Engineer: This site on the FeS cluster biogenesis domain-containing protein from Weissella mixes acidic side chains with aromatic and aliphatic ones. A binder has to cover the greasy parts without stranding charges away from water.

The target is: MDLEFSDDVMMRIKKHLNADTVVVLDFDDGVGPFSKVGICSLDTAFKLVLTTKAAATPEFDAEIESNLGQVLIKDYSKEQLDQQMTVIQDDNLNLVLKGAGGILDGHMQMIDLQNK

The starting minibinder, 94 residues long, is: SRAREILRRAFRAEILKQLEIVRRIAREEGLGGYGEDESESVERLIERVRERLGITMEDFESSERFRLKSKTQQRVIIALRLILRALRLLRLLQ

Predicted starting complex, target first:
């Protein structure tokens, strides 16, 4: 299972990275420290979270490979993901998570929670 | 209205997507028998899957009980939640 950030998205993320940063792809199902209640059935709701290892543990117990290294996920959310995925930026600077079968989230948020 | 029809189509598509996920997991786990009966209602199929996998109604509503389930059960519970949510939203659009 692979995730590729486009160059423009990569530049946005790298502005916030340091040696201790953990990148999380959070399935926003109301479970865990970063999720809000309420899955919208029109859009699958994911969030890209920049955080620490301590804050991601133990809820984010699986990983996927990316061109930024390992991205943490909740293991059970893998059924909502594809084997090949990309994160791109649309004309309005929204993040779009795409899989093999189409868009997984058309308005994905990126949230920096490293300095909680 | 046209907006309501677009929403209904989206909710139905979500149900079909999540049903395919459930059928795939069931095949991978050797449970068999899902997906051959097109006359079966979605609610009836959910009940059969839930019963066969030992998933209770509390497993849908309690984060504590959800965390105690197997990884396979957790994946199925999420898919079933999304189906049930889409069905509820379809009823509200009636």
């Amino acid at each position: 299972m692979d995730l590729e950030f486009s160059d423009d998205v990569m530049m946005r993320i790298k502005k916030h990275l340091n040696a201790d940063t953990v990148v999380v792809l959070d399935f926003d199902d109301g479970v865990g420290p970063f999720s809000k209640v309420g899955i919208c059935s029109l859009d699958t709701a994911f969030k890209l979270v920049l955080t620490t290892k301590a804050a991601a543990t133990p809820e984010f117990d699986a990983e996927i490979e990316s061109n930024l290294g390992q991205v943490l996920i909740k293991d059970y959310s893998k059924e909502q993901l594809d084997q090949q995925m990309t994160v791109i930026q649309d004309d309005n600077l929204n993040l779009v998570l795409k899989g093999a079968g189409g868009i997984l989230d058309g308005h994905m948020q990126m949230i920096d929670l490293q300095n909680k | 209205s046209r907006a309501r029809e677009i929403l209904r189509r989206a909710f139905r598509a979500e149900i079909l997507k999540q049903l395919e996920i459930v059928r795939r997991i069931a095949r991978e786990e050797g449970l068999g028998g899902y997906g051959e009966d097109e006359s079966e209602s979605v609610e009836r199929l959910i009940e059969r899957v839930r019963e066969r996998l030992g998933i209770t109604m509390e497993d849908f509503e309690s984060s504590e009980r959800f965390r105690l389930k197997s990884k396979t059960q957790q994946r199925v519970i999420i898919a079933l939640r999304l189906i049930l949510r889409a069905l509820r939203l379809l009823r509200l659009l009636q």

Analyst: All structures and binding effects here are computed, not measured. Initially, binder helices 1, 4 and 5 meet the target around its Y76, E79 and Q80. Each candidate carries mutations in the binder and is compared with the template, the best design so far.

Engineer: F11 in helix 1 has no steady target contact, while Q74 in helix 5 rests on target Y76. If F11W and Q74R were made together, would binding suffer?

Analyst: No, predicted binding improves, and this becomes the template. W11 makes no steady contact either, but R74 reaches target V31 as well as Y76. Binder F66 moves from target Y76 to D29, and binder R67 trades its salt bridge with target E59 for a hydrogen bond to the target's G30 backbone. Arginine's reach may help, but neither mutation can be credited alone.

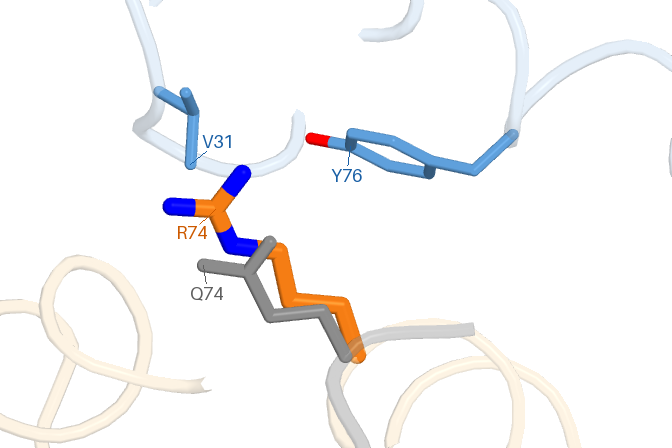
Q74R beside target V31 and Y76, with the old side chain in gray overlaid on the new pose, the new one in orange and target residues in blue. Throughout, dashed lines are the polar contacts of just the one model drawn; the text goes by what most predictions agree on, which may be fewer bonds.

Engineer: R88 in helix 5 has no consistent partner on the target. Is R88K tolerated without loss of affinity?

Analyst: No, predicted affinity falls sharply, and no reliable bound arrangement emerges. The charge is preserved, and the contacts don't explain the loss.

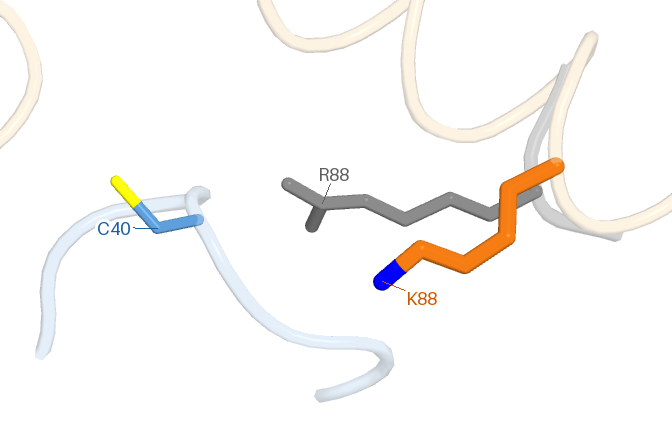
R88K overlaid on the template's pose, near target C40.

Engineer: In helix 5, R75 lies against target Y76 and forms a salt bridge with E79, while I78 nestles among target F27, I39, Y76 and Q80. Evaluate the effect of R75K with I78L.

Analyst: Computed affinity decreases greatly, and the binder cannot be placed with confidence. Lysine is shorter than arginine and leucine branches differently from isoleucine, so either or both could spoil a close fit.

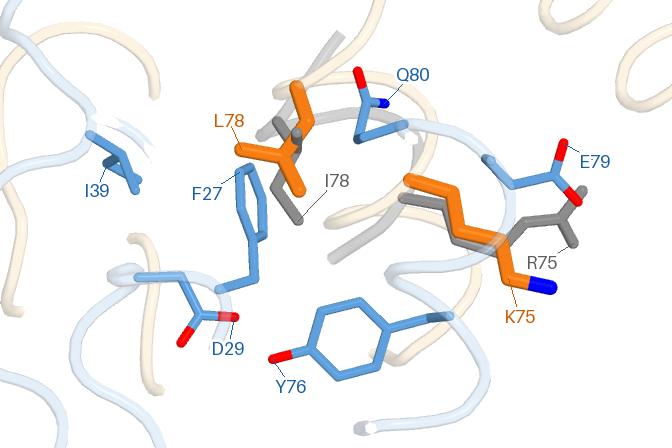
R75K and I78L with target F27, D29, I39, Y76, E79 and Q80.

Engineer: R67 in helix 4 touches target G30 and hydrogen-bonds to its backbone. True or false: R67P changes binding very little.

Analyst: False; modelled binding deteriorates badly, leaving the complex uncertain. Proline cannot donate that hydrogen bond and may also distort the helix here.

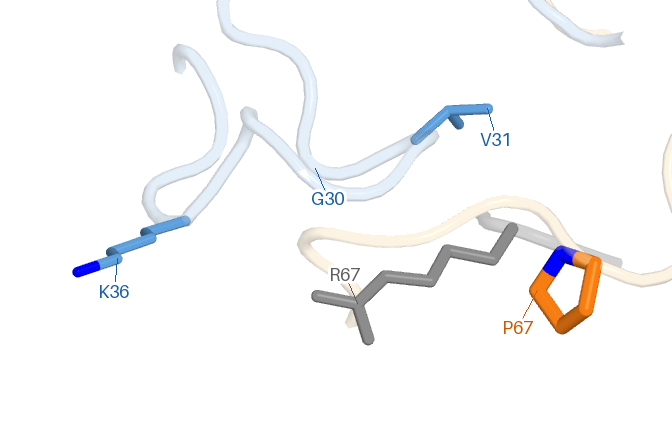
R67P overlaid on the template's pose, with target G30, V31 and K36.

Engineer: Q18 in helix 1 hydrogen-bonds to target Q80. Is binding diminished in the Q18S candidate?

Analyst: Yes, severely in the prediction, with no dependable pose. Serine is also polar, but probably too short to span the gap.

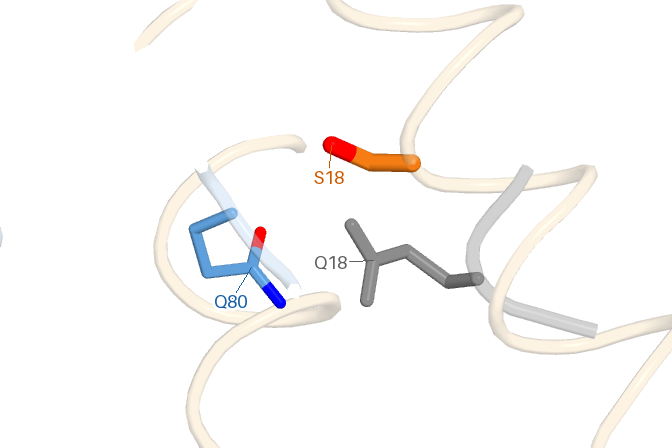
Q18S beside target Q80.

Engineer: R85 in helix 5 leans on target L42. If R85A were made, would binding suffer?

Analyst: Yes, it is expected to suffer greatly, and no clear docking remains. Arginine's long stem can cover a hydrophobic neighbour, which alanine's methyl group presumably cannot reach.

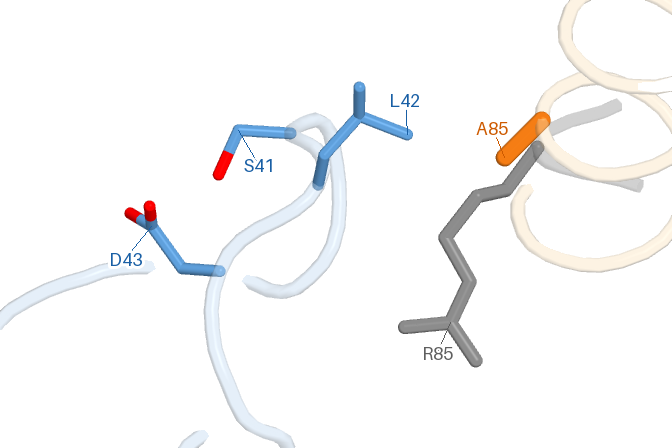
R85A overlaid on the template's pose, with target S41, L42 and D43.

Engineer: I25 in helix 1 only grazes target E79. Is I25V tolerated together with R85D, at that same contact with target L42?

Analyst: No, much of the predicted affinity is lost, along with any trustworthy placement. A short, negative aspartate seems ill suited to a leucine on an acidic target, though I25V may contribute too.

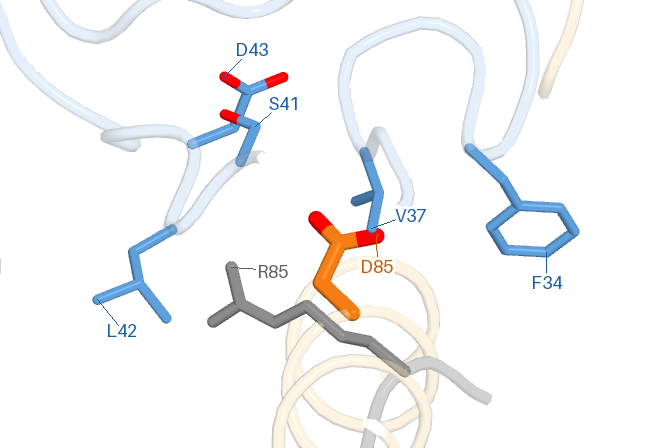
R85D with target F34, V37, S41, L42 and D43.

Engineer: R81 in helix 5 lies across target I39 and C40. Evaluate the effect of R81E on affinity.

Analyst: Modelled affinity decreases steeply, and the binding geometry is unresolved. Glutamate likely covers less of those residues and may be repelled by the target's acids.

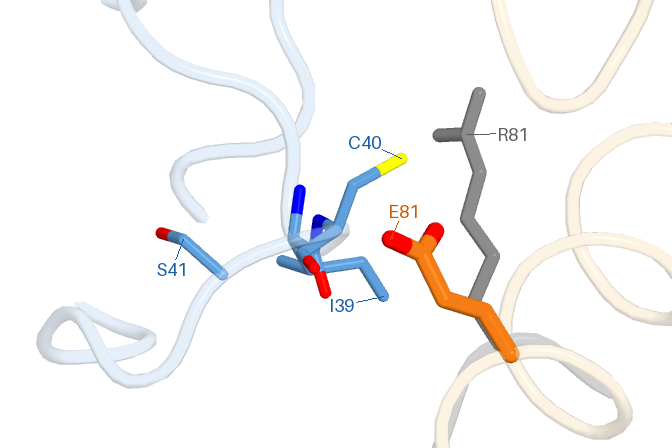
R81E overlaid on the template's pose, with target I39, C40 and S41.

Engineer: R4 in helix 1 makes no lasting contact, while binder R67 holds the backbone of target G30. True or false: R4A with R67D changes binding very little.

Analyst: False; predicted binding is far weaker, with no convincing complex. Aspartate, like proline, lacks arginine's hydrogen-bond donors, which could explain both results, although the effect of R4A is not separated out.

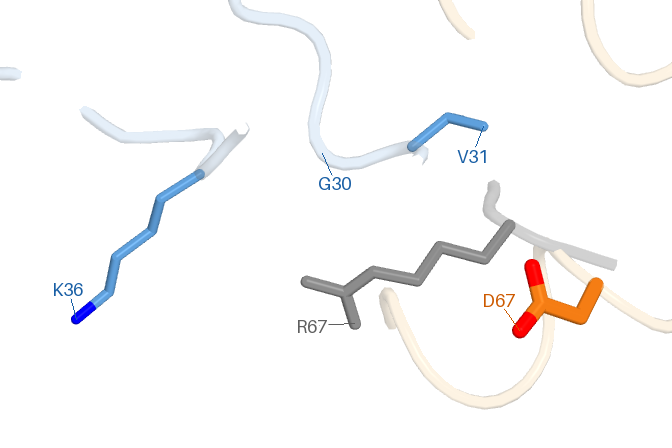
R67D with target G30, V31 and K36.

Engineer: In the template, K71 of helix 5 forms a salt bridge with target D61 and touches Y76. Is binding diminished with K71L?

Analyst: Yes, computed binding is greatly diminished, and the binder finds no settled position. Leucine could meet an aromatic ring but cannot pair with an acid, so the charge probably matters.

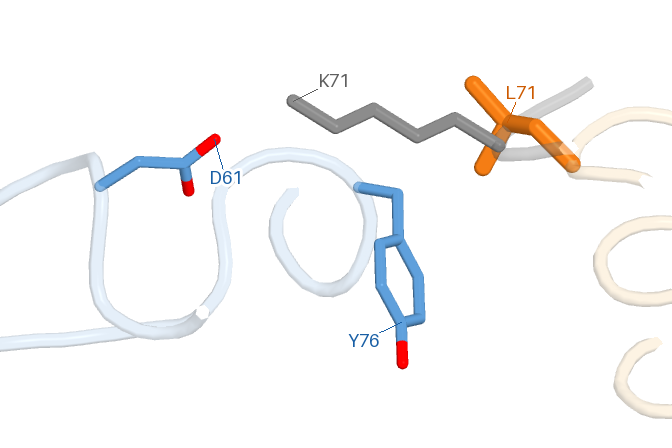
K71L with target D61 and Y76.

Engineer: R74 in helix 5 spans target V31 and Y76. If R74V were made, would binding suffer?

Analyst: Yes, heavily, according to the prediction, which offers no credible pose. Valine is shorter than both arginine and the original glutamine and less suited to a helix, so it may lose reach and local stability.

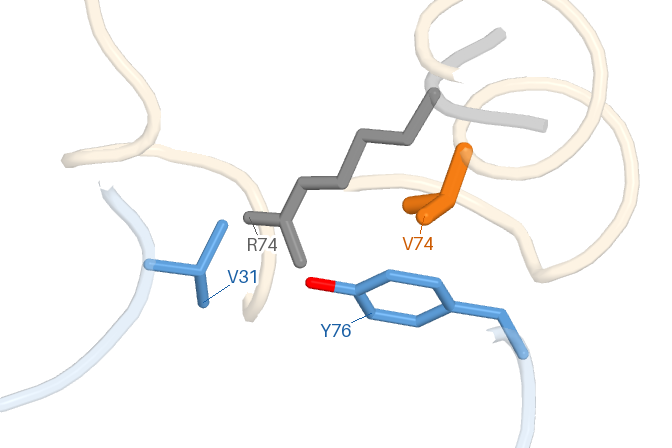
R74V with target V31 and Y76.

Engineer: Returning to binder R85 and its contact with target L42, is R85M tolerated without loss of affinity?

Analyst: No, the predicted loss is large, and the bound arrangement is in doubt. Methionine is long and greasy, so hydrophobic contact alone seems insufficient. Alanine, aspartate and methionine all lack arginine's positive, hydrogen-bonding tip, a plausible common cause.

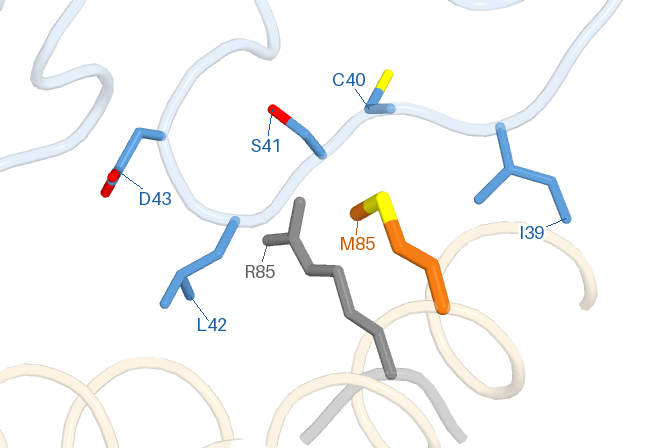
R85M with target I39, C40, S41, L42 and D43.

Engineer: Binder I78 sits among target F27, I39, Y76 and Q80. Evaluate the effect of I78V alone.

Analyst: Predicted affinity decreases, though less drastically. V78 keeps target F27, Y76 and Q80 but loses I39, and the pose shifts. Binder F66 slips from target D29 back to Y76, while binder R67 and K71 lose their bonds to target G30 and D61, respectively. Isoleucine's extra carbon apparently helps seat the wider interface.

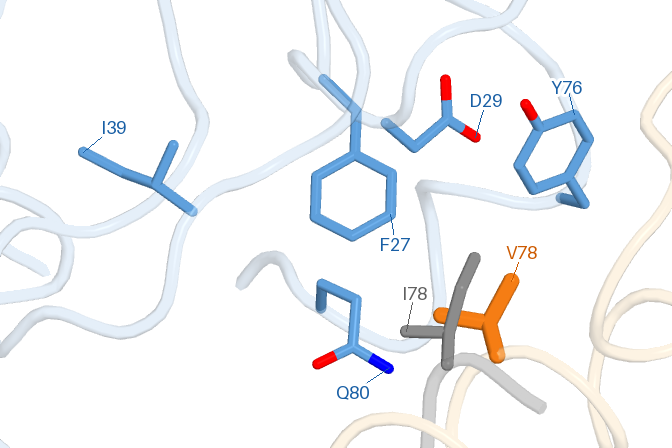
I78V with target F27, D29, I39, Y76 and Q80.

Engineer: S63 in helix 4 just brushes target G38. True or false: S63P changes binding very little.

Analyst: False; modelled binding improves, and S63P joins the template. P63 rests against target C40, and binder R88 now meets target L42. The ring may supply a rigid nonpolar contact, and it sits earlier in the helix than position 67, where proline may be harder to accommodate.

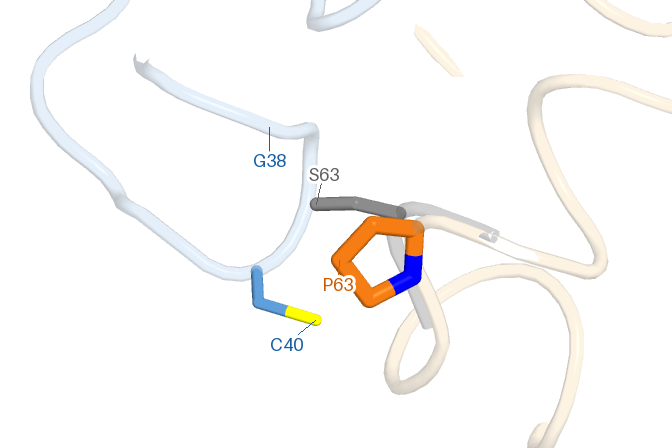
S63P with target G38 and C40.

Engineer: K17 in helix 1 has only glancing contact with target E79, Q80, D82 and L104. Is binding diminished with K17Q?

Analyst: Yes, predicted binding is much diminished. Q17 retains just a faint touch on target E79. Lysine's charge probably attracts the nearby acids even without a steady salt bridge.

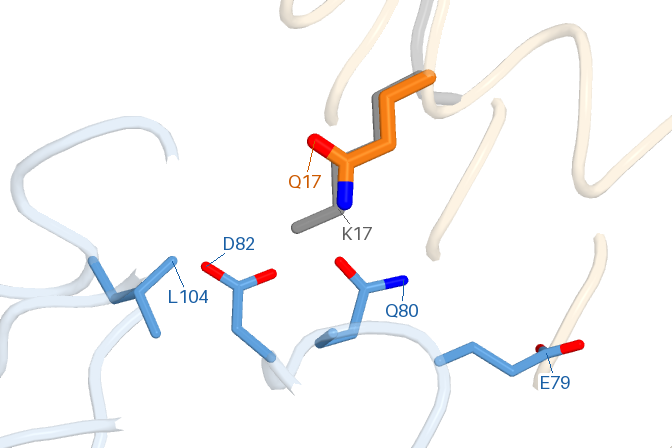
K17Q with target E79, Q80, D82 and L104.

Engineer: F66 in helix 4 presses against target D29, V31 and I39. If F66M were made, would binding suffer?

Analyst: No, it is predicted to improve greatly, making this the template. M66 keeps only target D29, but binder I78 gains target D29 and binder L89 gains target L42. Meanwhile, binder P63 leaves target C40, and binder R81 loses hydrogen bonds to the backbone of target I39 and C40. Flexible methionine may let helix 5 settle better, though these mixed changes don't fully explain so large a gain.

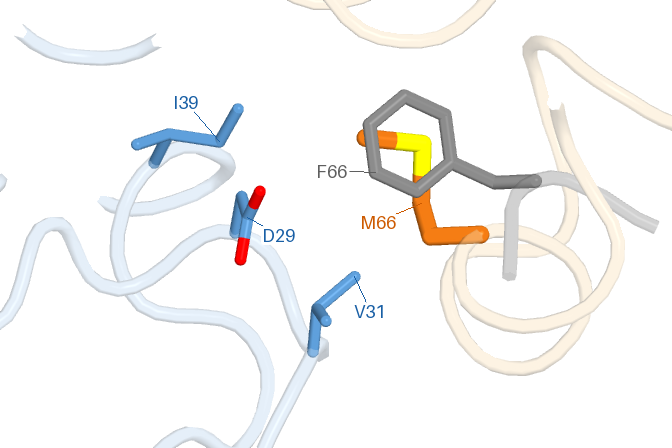
F66M with target D29, V31 and I39.

Engineer: Which design comes out best overall?

Analyst: The one carrying F11W, S63P, F66M and Q74R. Its predicted binding is far better than the start's, and its interface is modelled with confidence.

Its sequence is: SRAREILRRAWRAEILKQLEIVRRIAREEGLGGYGEDESESVERLIERVRERLGITMEDFESPERMRLKSKTQRRVIIALRLILRALRLLRLLQ

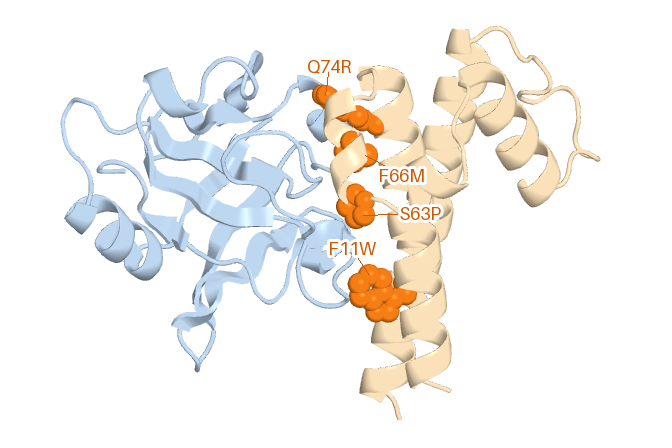
The whole final complex, with the target in pale blue, the binder in pale orange and side chains that differ from the start as orange spheres.

Engineer: What does this target want from a binder?

Analyst: The predictions favor a closely fitted hydrophobic centre flanked by long, positive side chains. On helix 5, I78 fits among target F27, D29, I39, Y76 and Q80. Binder K71 pairs with target D61 and D75, and binder R75 with target E79, while both join R74 around target Y76. Further along, binder R81 covers target I39 and C40. Binder R85, R88 and L89 gather on target L42, with R85 also hydrogen-bonding to the target's T44 backbone.

On helix 1, they favor glutamine at 18 to reach target Q80 and a positive charge at 17, while binder I21 and R24 meet target E79. On helix 4, they favor proline at 63, now against target V37, methionine over phenylalanine at 66, and keeping arginine at 67.

They disfavor shortening the contact residues, replacing the interface's positive side chains with neutral or acidic ones, and proline at 67. Even conservative swaps deserve caution, since both I78V and R88K lower predicted affinity.